Researcher: What is the target, and where is the site?

Modeller: It is a bacterial HEPN domain-containing protein, possibly just one domain of it. A 64-residue minibinder lays two helices against a mostly helical surface.

Researcher: The target sequence is: MDDNDFYLNVAYALSACQIIEQELKLYITEALELARKCIGKKLPFKLSGDDYADASLERLIEGFRKLSDNDILVKDLRKFKEERNFLSHKGITHCLDYEGELFQSTAIEFQARLDAIQAEAIRLRNELHEESNKFRGILYFGDFPD

The starting binder is: SKLEKVIEQFEEDLKSNDKEAKKYLKQAKEENASEEKVETIKRHQKRRLKLIILQFKIRLSPFQ

Modelled complex:
Amino acid sequence: MDDNDFYLNVAYALSACQIIEQELKLYITEALELARKCIGKKLPFKLSGDDYADASLERLIEGFRKLSDNDILVKDLRKFKEERNFLSHKGITHCLDYEGELFQSTAIEFQARLDAIQAEAIRLRNELHEESNKFRGILYFGDFPD
Amino acid sequence: SKLEKVIEQFEEDLKSNDKEAKKYLKQAKEENASEEKVETIKRHQKRRLKLIILQFKIRLSPFQ
């Protein structure tokens, strides 16, 4: 296996977390926009997606949990976070011997895990978008108080 | 190939985003929705487009 391909795939798996973070931020932004519209002038409501601009993945998932009833997706997002944490801290060194060379059999097995992380990021992105679709019609065309 | 799959996903994402926006803009016309509602739909379409492009760039870079 080409070492450059392995390291590039590690980089892509790490970058996949940013895609999930951005999708979570978008969901939270739109959910809070809806909540604000539902409250109207009855109560000052200053929560927005801006409060999550620098949020960790953990904080983003917790924000999503508070704004969704999709417990399965929350569980999947938490599992994805654990994979991101493993990749960030131990992923490359997991595949290296004491001299810094790739264990080829370990690297080949880990390549399947890297591919799974990237595929999971796409799936989760799509599911997060579909979650927001559940309320987008109401967000645009709902009958909201003044 | 991996490159072909990256390009196909990007094209599908672009088509899906356009289709979703057109659906809501058509509904806005049918309901005589306010200018604010129409502008919100367009703003959300643009925001989604930025995410689609970002994902495409991330997935495309190993082929450059």

What is the evidence?

Modeller: All structures and outcomes are computed, not measured, with binding judged by scoring predicted interfaces. Each trial is compared with the reference, the best design so far.

Researcher: What do the binder mutations Y24W and K37Q do?

Modeller: Tyr24, in helix 1, rests on target Arg136, Tyr140 and Phe141, which helix 2's Lys37 scarcely reaches. The pair is expected to help and becomes the reference. Trp24 adds target Gly137, and Gln37 hydrogen-bonds to the Tyr140 backbone. Either the broader ring or the new bond could be responsible.

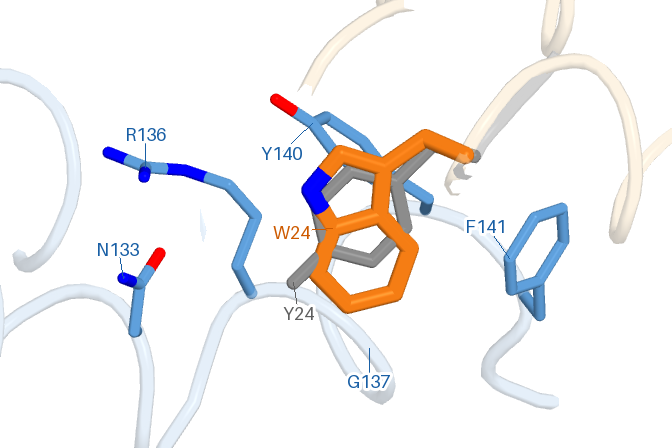
Y24W near target Arg136, Tyr140 and Phe141, with the old side chain gray, the new one orange and target residues blue. These views use one predicted model apiece and draw its polar contacts as dashes; the description keeps to bonds found in a majority of the models.

Researcher: And L54F with R59Q, in helix 2?

Modeller: Leu54 touches target Gln22, and Arg59 lies against target Ile19 and Ile122. The score is essentially unchanged, so the reference stays. Phe54 finds no new partner and Gln59 keeps only Ile19, suggesting the Ile122 contact is dispensable.

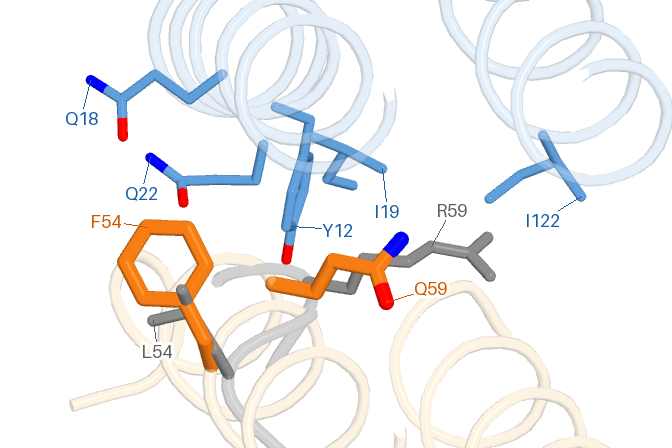
L54F and R59Q with target Ile19, Gln22 and Ile122.

Researcher: What about R48N and Q55H?

Modeller: Arg48, in helix 2, forms a salt bridge with target Glu23 and touches His129, though near the positive Arg125. Gln55 meets target Ile19 and hydrogen-bonds to Glu23 and Arg125. This variant is inferior by the score. Asn48 hardly reaches the target, and His55 packs without those hydrogen bonds. Losing both links to Glu23 may be the cost.

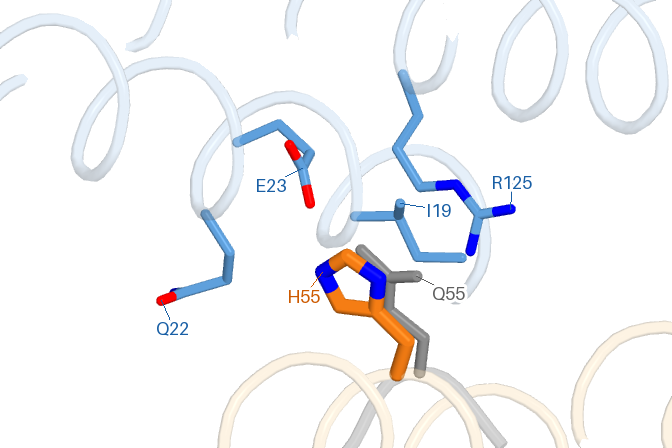
Q55H with target Ile19, Glu23 and Arg125.

Researcher: How do V6W and R59F fare?

Modeller: Val6, in helix 1, grazes target Tyr12, while Arg59 covers target Ile19 and Ile122. The mutations are predicted to be tolerated, without displacing the reference. Both new rings reach Tyr12 and Ile19, but binder His44 and Pro62 lose packing, perhaps cancelling any gain.

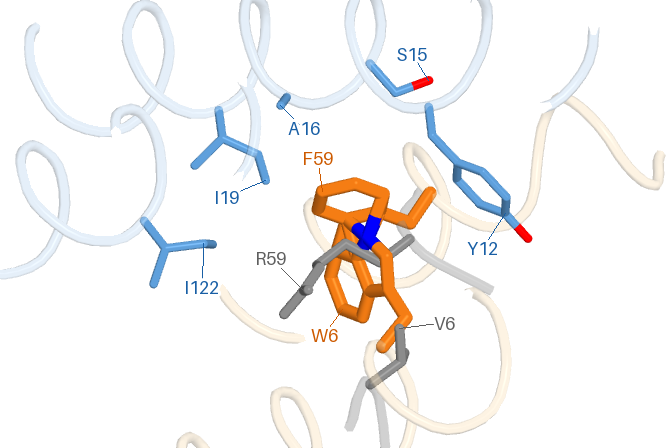
V6W and R59F with target Tyr12, Ser15 and Ile19.

Researcher: What happens with A33L and I41L?

Modeller: Ala33, in the binder's loop, brushes target Phe141, and Ile41, in helix 2, sits on Tyr140 and Phe141. Together they are expected to hurt. Leu33 reaches Phe141, but Leu41 and binder Ala28 lose it, and Gln37 loses its hydrogen bond. The fit around these rings seems sensitive to shape.

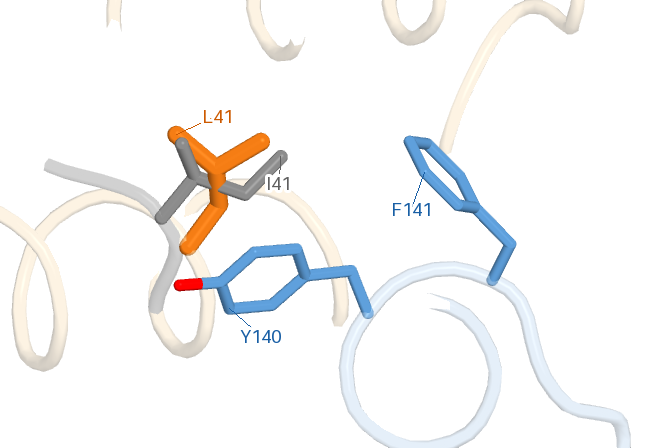
I41L beside target Tyr140 and Phe141.

Researcher: And E20H with R59I?

Modeller: Glu20, in helix 1, hydrogen-bonds to target His129 and Asn133, and Arg59 contacts target Ile19 and Ile122. The result is inferior by the score. His20 makes only glancing contact, while Ile59 meets target Tyr12, Ser15 and Ile19. Since position 59 accepts other substitutions, the lost hydrogen bonds are the likelier cause.

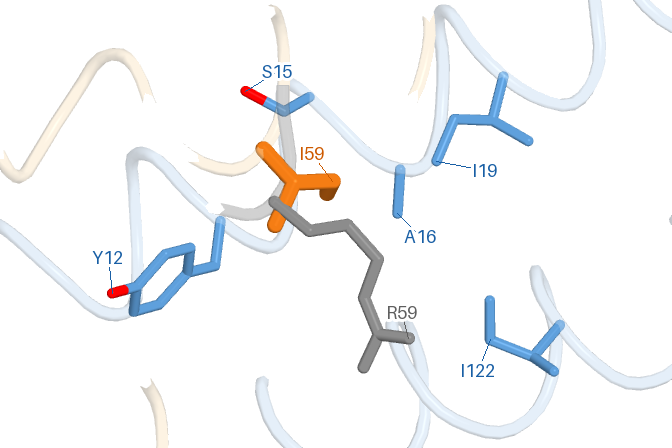
R59I with target Tyr12, Ser15 and Ile19.

Researcher: What about E20N and H44K?

Modeller: Glu20 has those same bonds. His44, in helix 2, nestles against target Glu30, Leu139 and Tyr140, hydrogen-bonding to Glu33 and Tyr140. The pair is predicted to be severely damaging, and no reliable complex emerges. Asparagine may be too short, or lysine a poor substitute for a ring that both packs and bonds.

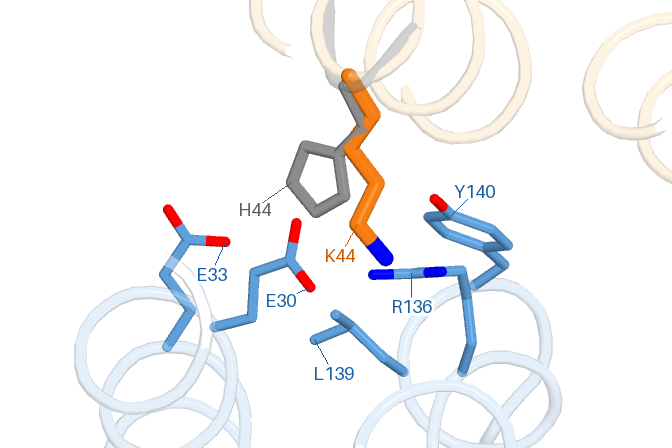
H44K overlaid on the reference, near target Glu30, Glu33 and Tyr140.

Researcher: What do K2L and Q55V do?

Modeller: Lys2, in helix 1, pairs with target Asp115, and Gln55 touches target Ile19 while bonding to Glu23 and Arg125. This design is superior by the score and becomes the reference. Leu2 lies on target Leu8, Asn9 and Tyr12, and Val55 on Ile19 and Gln22. Hydrophobic packing apparently makes up for the lost polar links.

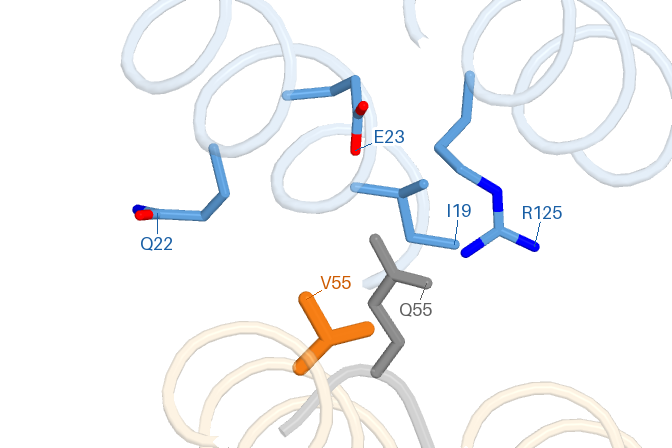
Q55V with target Ile19, Gln22, Glu23 and Arg125.

Researcher: And E31L, L51A and P62L together?

Modeller: Glu31, in helix 1, touches target Phe141. In helix 2, Leu51 meets target Gln22 and Leu26, and Pro62 meets Ala11. The trio is predicted to be advantageous and is carried forward. Leu31 offers Phe141 a nonpolar partner, and Leu62 adds target Tyr12. Ala51 gives up Leu26, which binder Arg48 now contacts. Any of these could contribute.

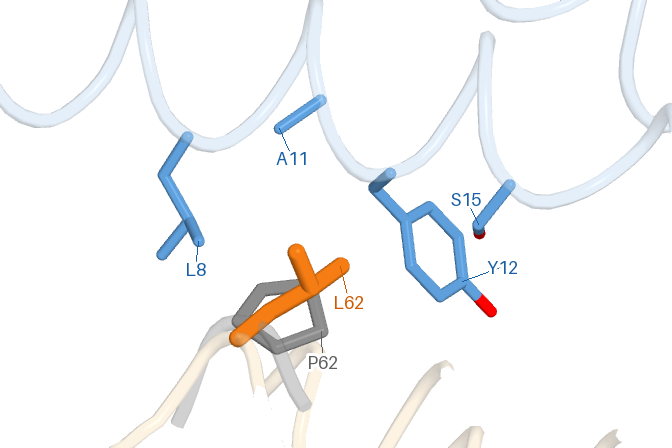
P62L with target Leu8, Ala11 and Tyr12.

Researcher: How do Q27N and I41R fare?

Modeller: Gln27, in helix 1, leans on target Phe141, and Ile41 on both Tyr140 and Phe141. These mutations are expected to hurt greatly, leaving the binder's placement uncertain. Shortening one side chain and charging the other plausibly disrupts the packing around Phe141.

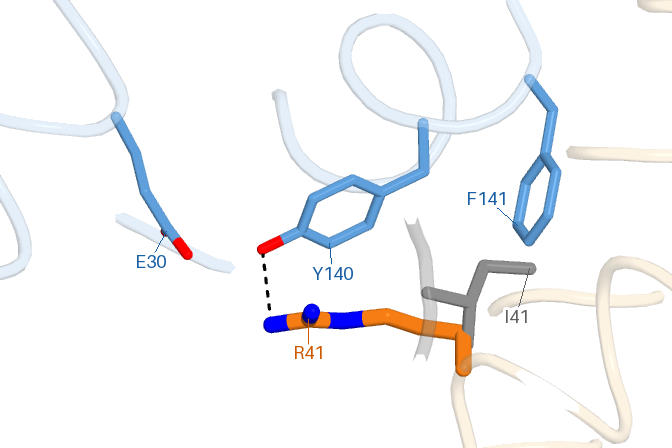
I41R with target Glu30, Tyr140 and Phe141.

Researcher: What about L31P, I41S and R48E?

Modeller: Leu31 and Ile41 both touch target Phe141, and Arg48 engages target Glu23, Leu26 and His129. The variant is far inferior by the score, with no dependable binding arrangement. Proline may distort helix 1, serine removes hydrophobic bulk, and glutamate could repel Glu23. Their effects cannot be separated.

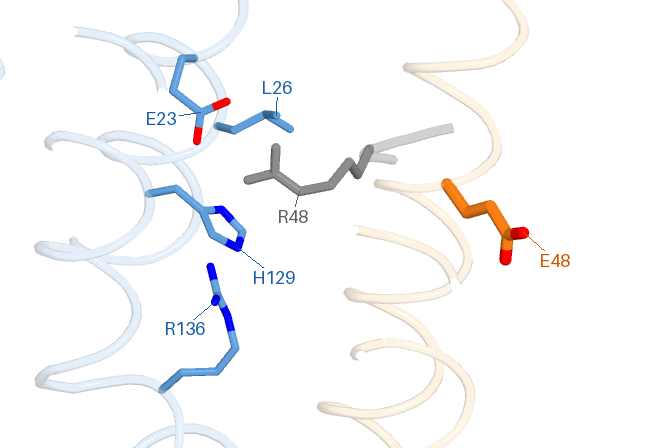
R48E overlaid on the reference, near target Glu23, Leu26 and His129.

Researcher: And E20R, L31A and F63Y?

Modeller: Glu20 now bonds to target His129 and forms a salt bridge with Arg136. Leu31 covers target Phe141, and Phe63, in helix 2, touches target Leu8. The combination is predicted to be damaging. Tyr63 keeps Leu8 and Arg20 keeps His129, but the salt bridge goes and Ala31 loses steady contact. Either loss could explain it.

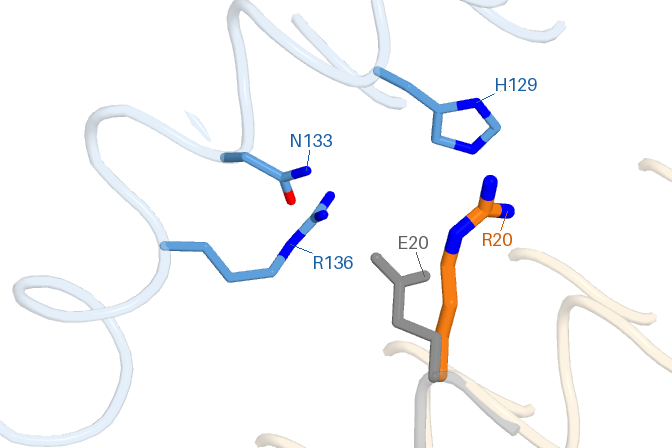
E20R with target His129, Asn133 and Arg136.

Researcher: What happens with H44Y and R48I?

Modeller: His44 hydrogen-bonds to target Glu33 and packs beside Tyr140, while Arg48 pairs with target Glu23. The change is expected to hurt badly, and the complex cannot be modelled with confidence. Tyrosine may be too large there, and isoleucine cannot form a salt bridge.

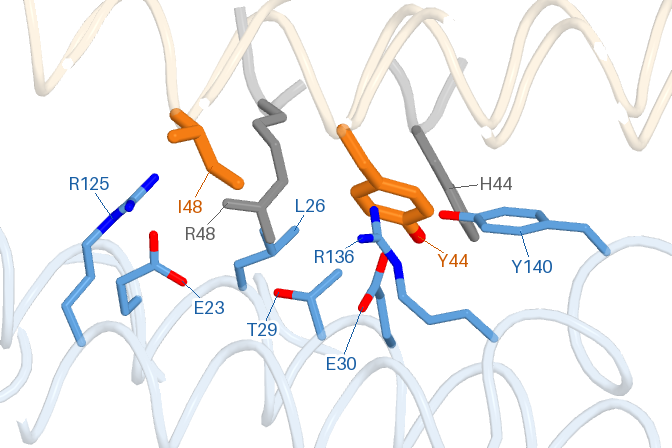
H44Y and R48I with target Glu23, Glu30 and Tyr140.

Researcher: What about A28L, A33Y and R59N?

Modeller: Ala28, in helix 1, and Ala33 both lie against target Phe141. Arg59 now hydrogen-bonds to target Ser15, Gln118 and the Tyr12 backbone. The set is predicted to be highly damaging, with no trustworthy placement. Larger residues may crowd Phe141, though losing Arg59's bonds could also matter.

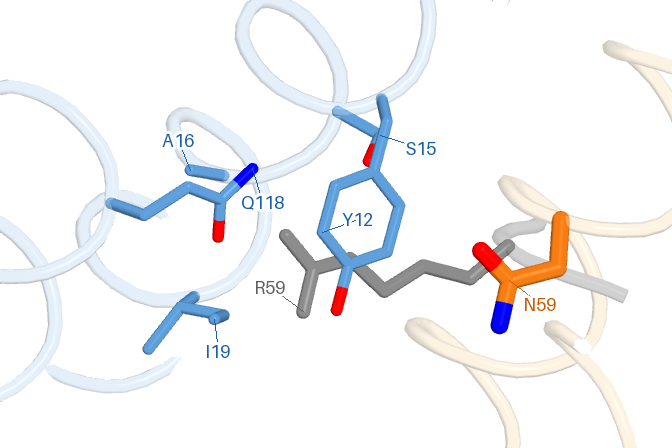
R59N overlaid on the reference, near target Tyr12, Ser15 and Gln118.

Researcher: And L2K with K5M?

Modeller: Leu2 rests on target Leu8, Asn9 and Tyr12, and Lys5, also in helix 1, skims Tyr12. The score is about level, and the reference stands. Lys2 retains Asn9 and Tyr12, while Met5 remains marginal. Lysine's long hydrocarbon stem may stand in for leucine, hinting that Q55V supplies much of the earlier gain.

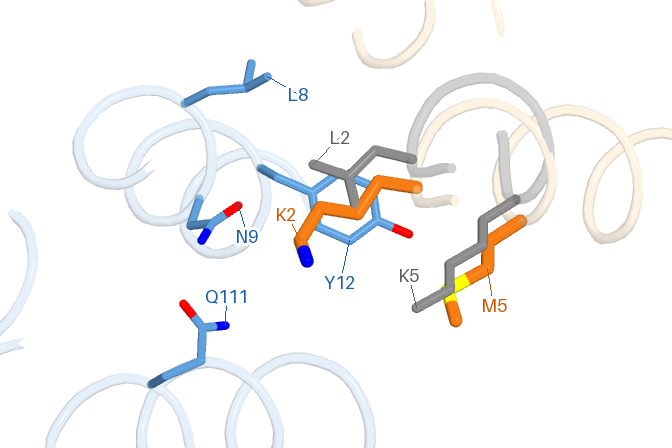
L2K and K5M with target Leu8, Asn9 and Tyr12.

Researcher: How do L2S and A28I fare?

Modeller: Leu2 has those same three partners, and Ala28 abuts target Phe141. The pair is far inferior by the score, yielding no credible complex. Serine may be too short to pack, but crowding by Ile28 is also plausible, as with Leu28.

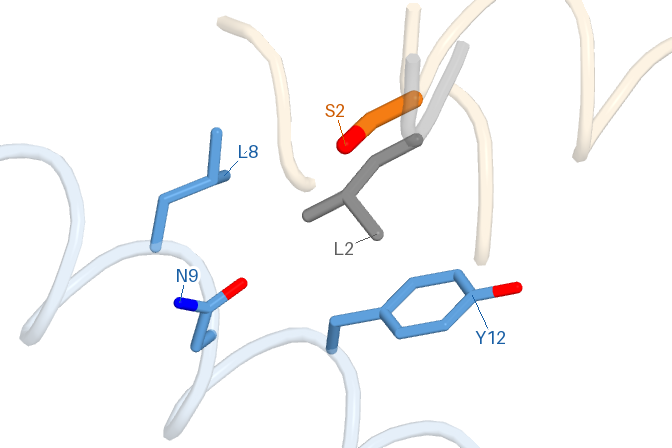
L2S overlaid on the reference, near target Leu8, Asn9 and Tyr12.

Researcher: Which design is best overall?

Modeller: The one carrying K2L, Y24W, E31L, K37Q, L51A, Q55V and P62L. It is far superior to the start by the score, with a confidently predicted interface.

Its sequence is: SLLEKVIEQFEEDLKSNDKEAKKWLKQAKELNASEEQVETIKRHQKRRLKAIILVFKIRLSLFQ

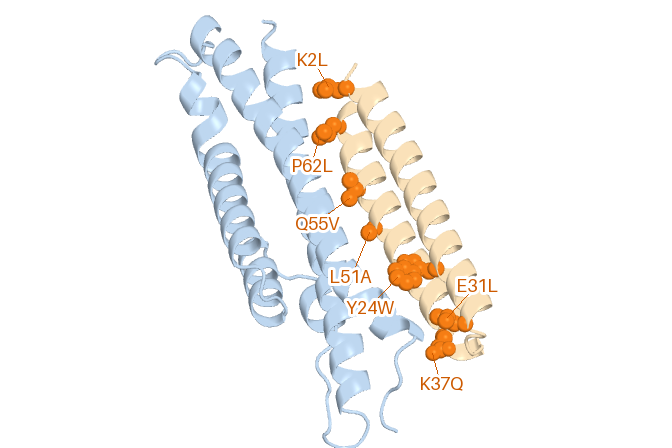
The final complex, with the target pale blue, the binder pale orange and side chains that differ from the start as orange spheres.

Researcher: What does this target want from a binder?

Modeller: The predictions favor a snug, largely nonpolar fit around target Tyr140 and Phe141, from binder Trp24, Leu31, Ile41 and a small Ala28, with Gln37 bonding to the target backbone. In the middle, they favor complementary polar groups: binder Glu20 facing target His129 and Arg136, His44 facing Glu33, and Arg48 facing Glu23. Toward the other end, they favor binder Val55 on target Ile19, and Leu62 and a long side chain at position 2 on target Tyr12. Binder positions 6, 54 and 59 look more permissive.

Because the mutations come in groups, individual roles remain inferences. Still, the predictions argue against enlarging binder Ala28 or replacing Glu20, Ile41, His44 or Arg48, and especially against reversing a charge in either salt bridge.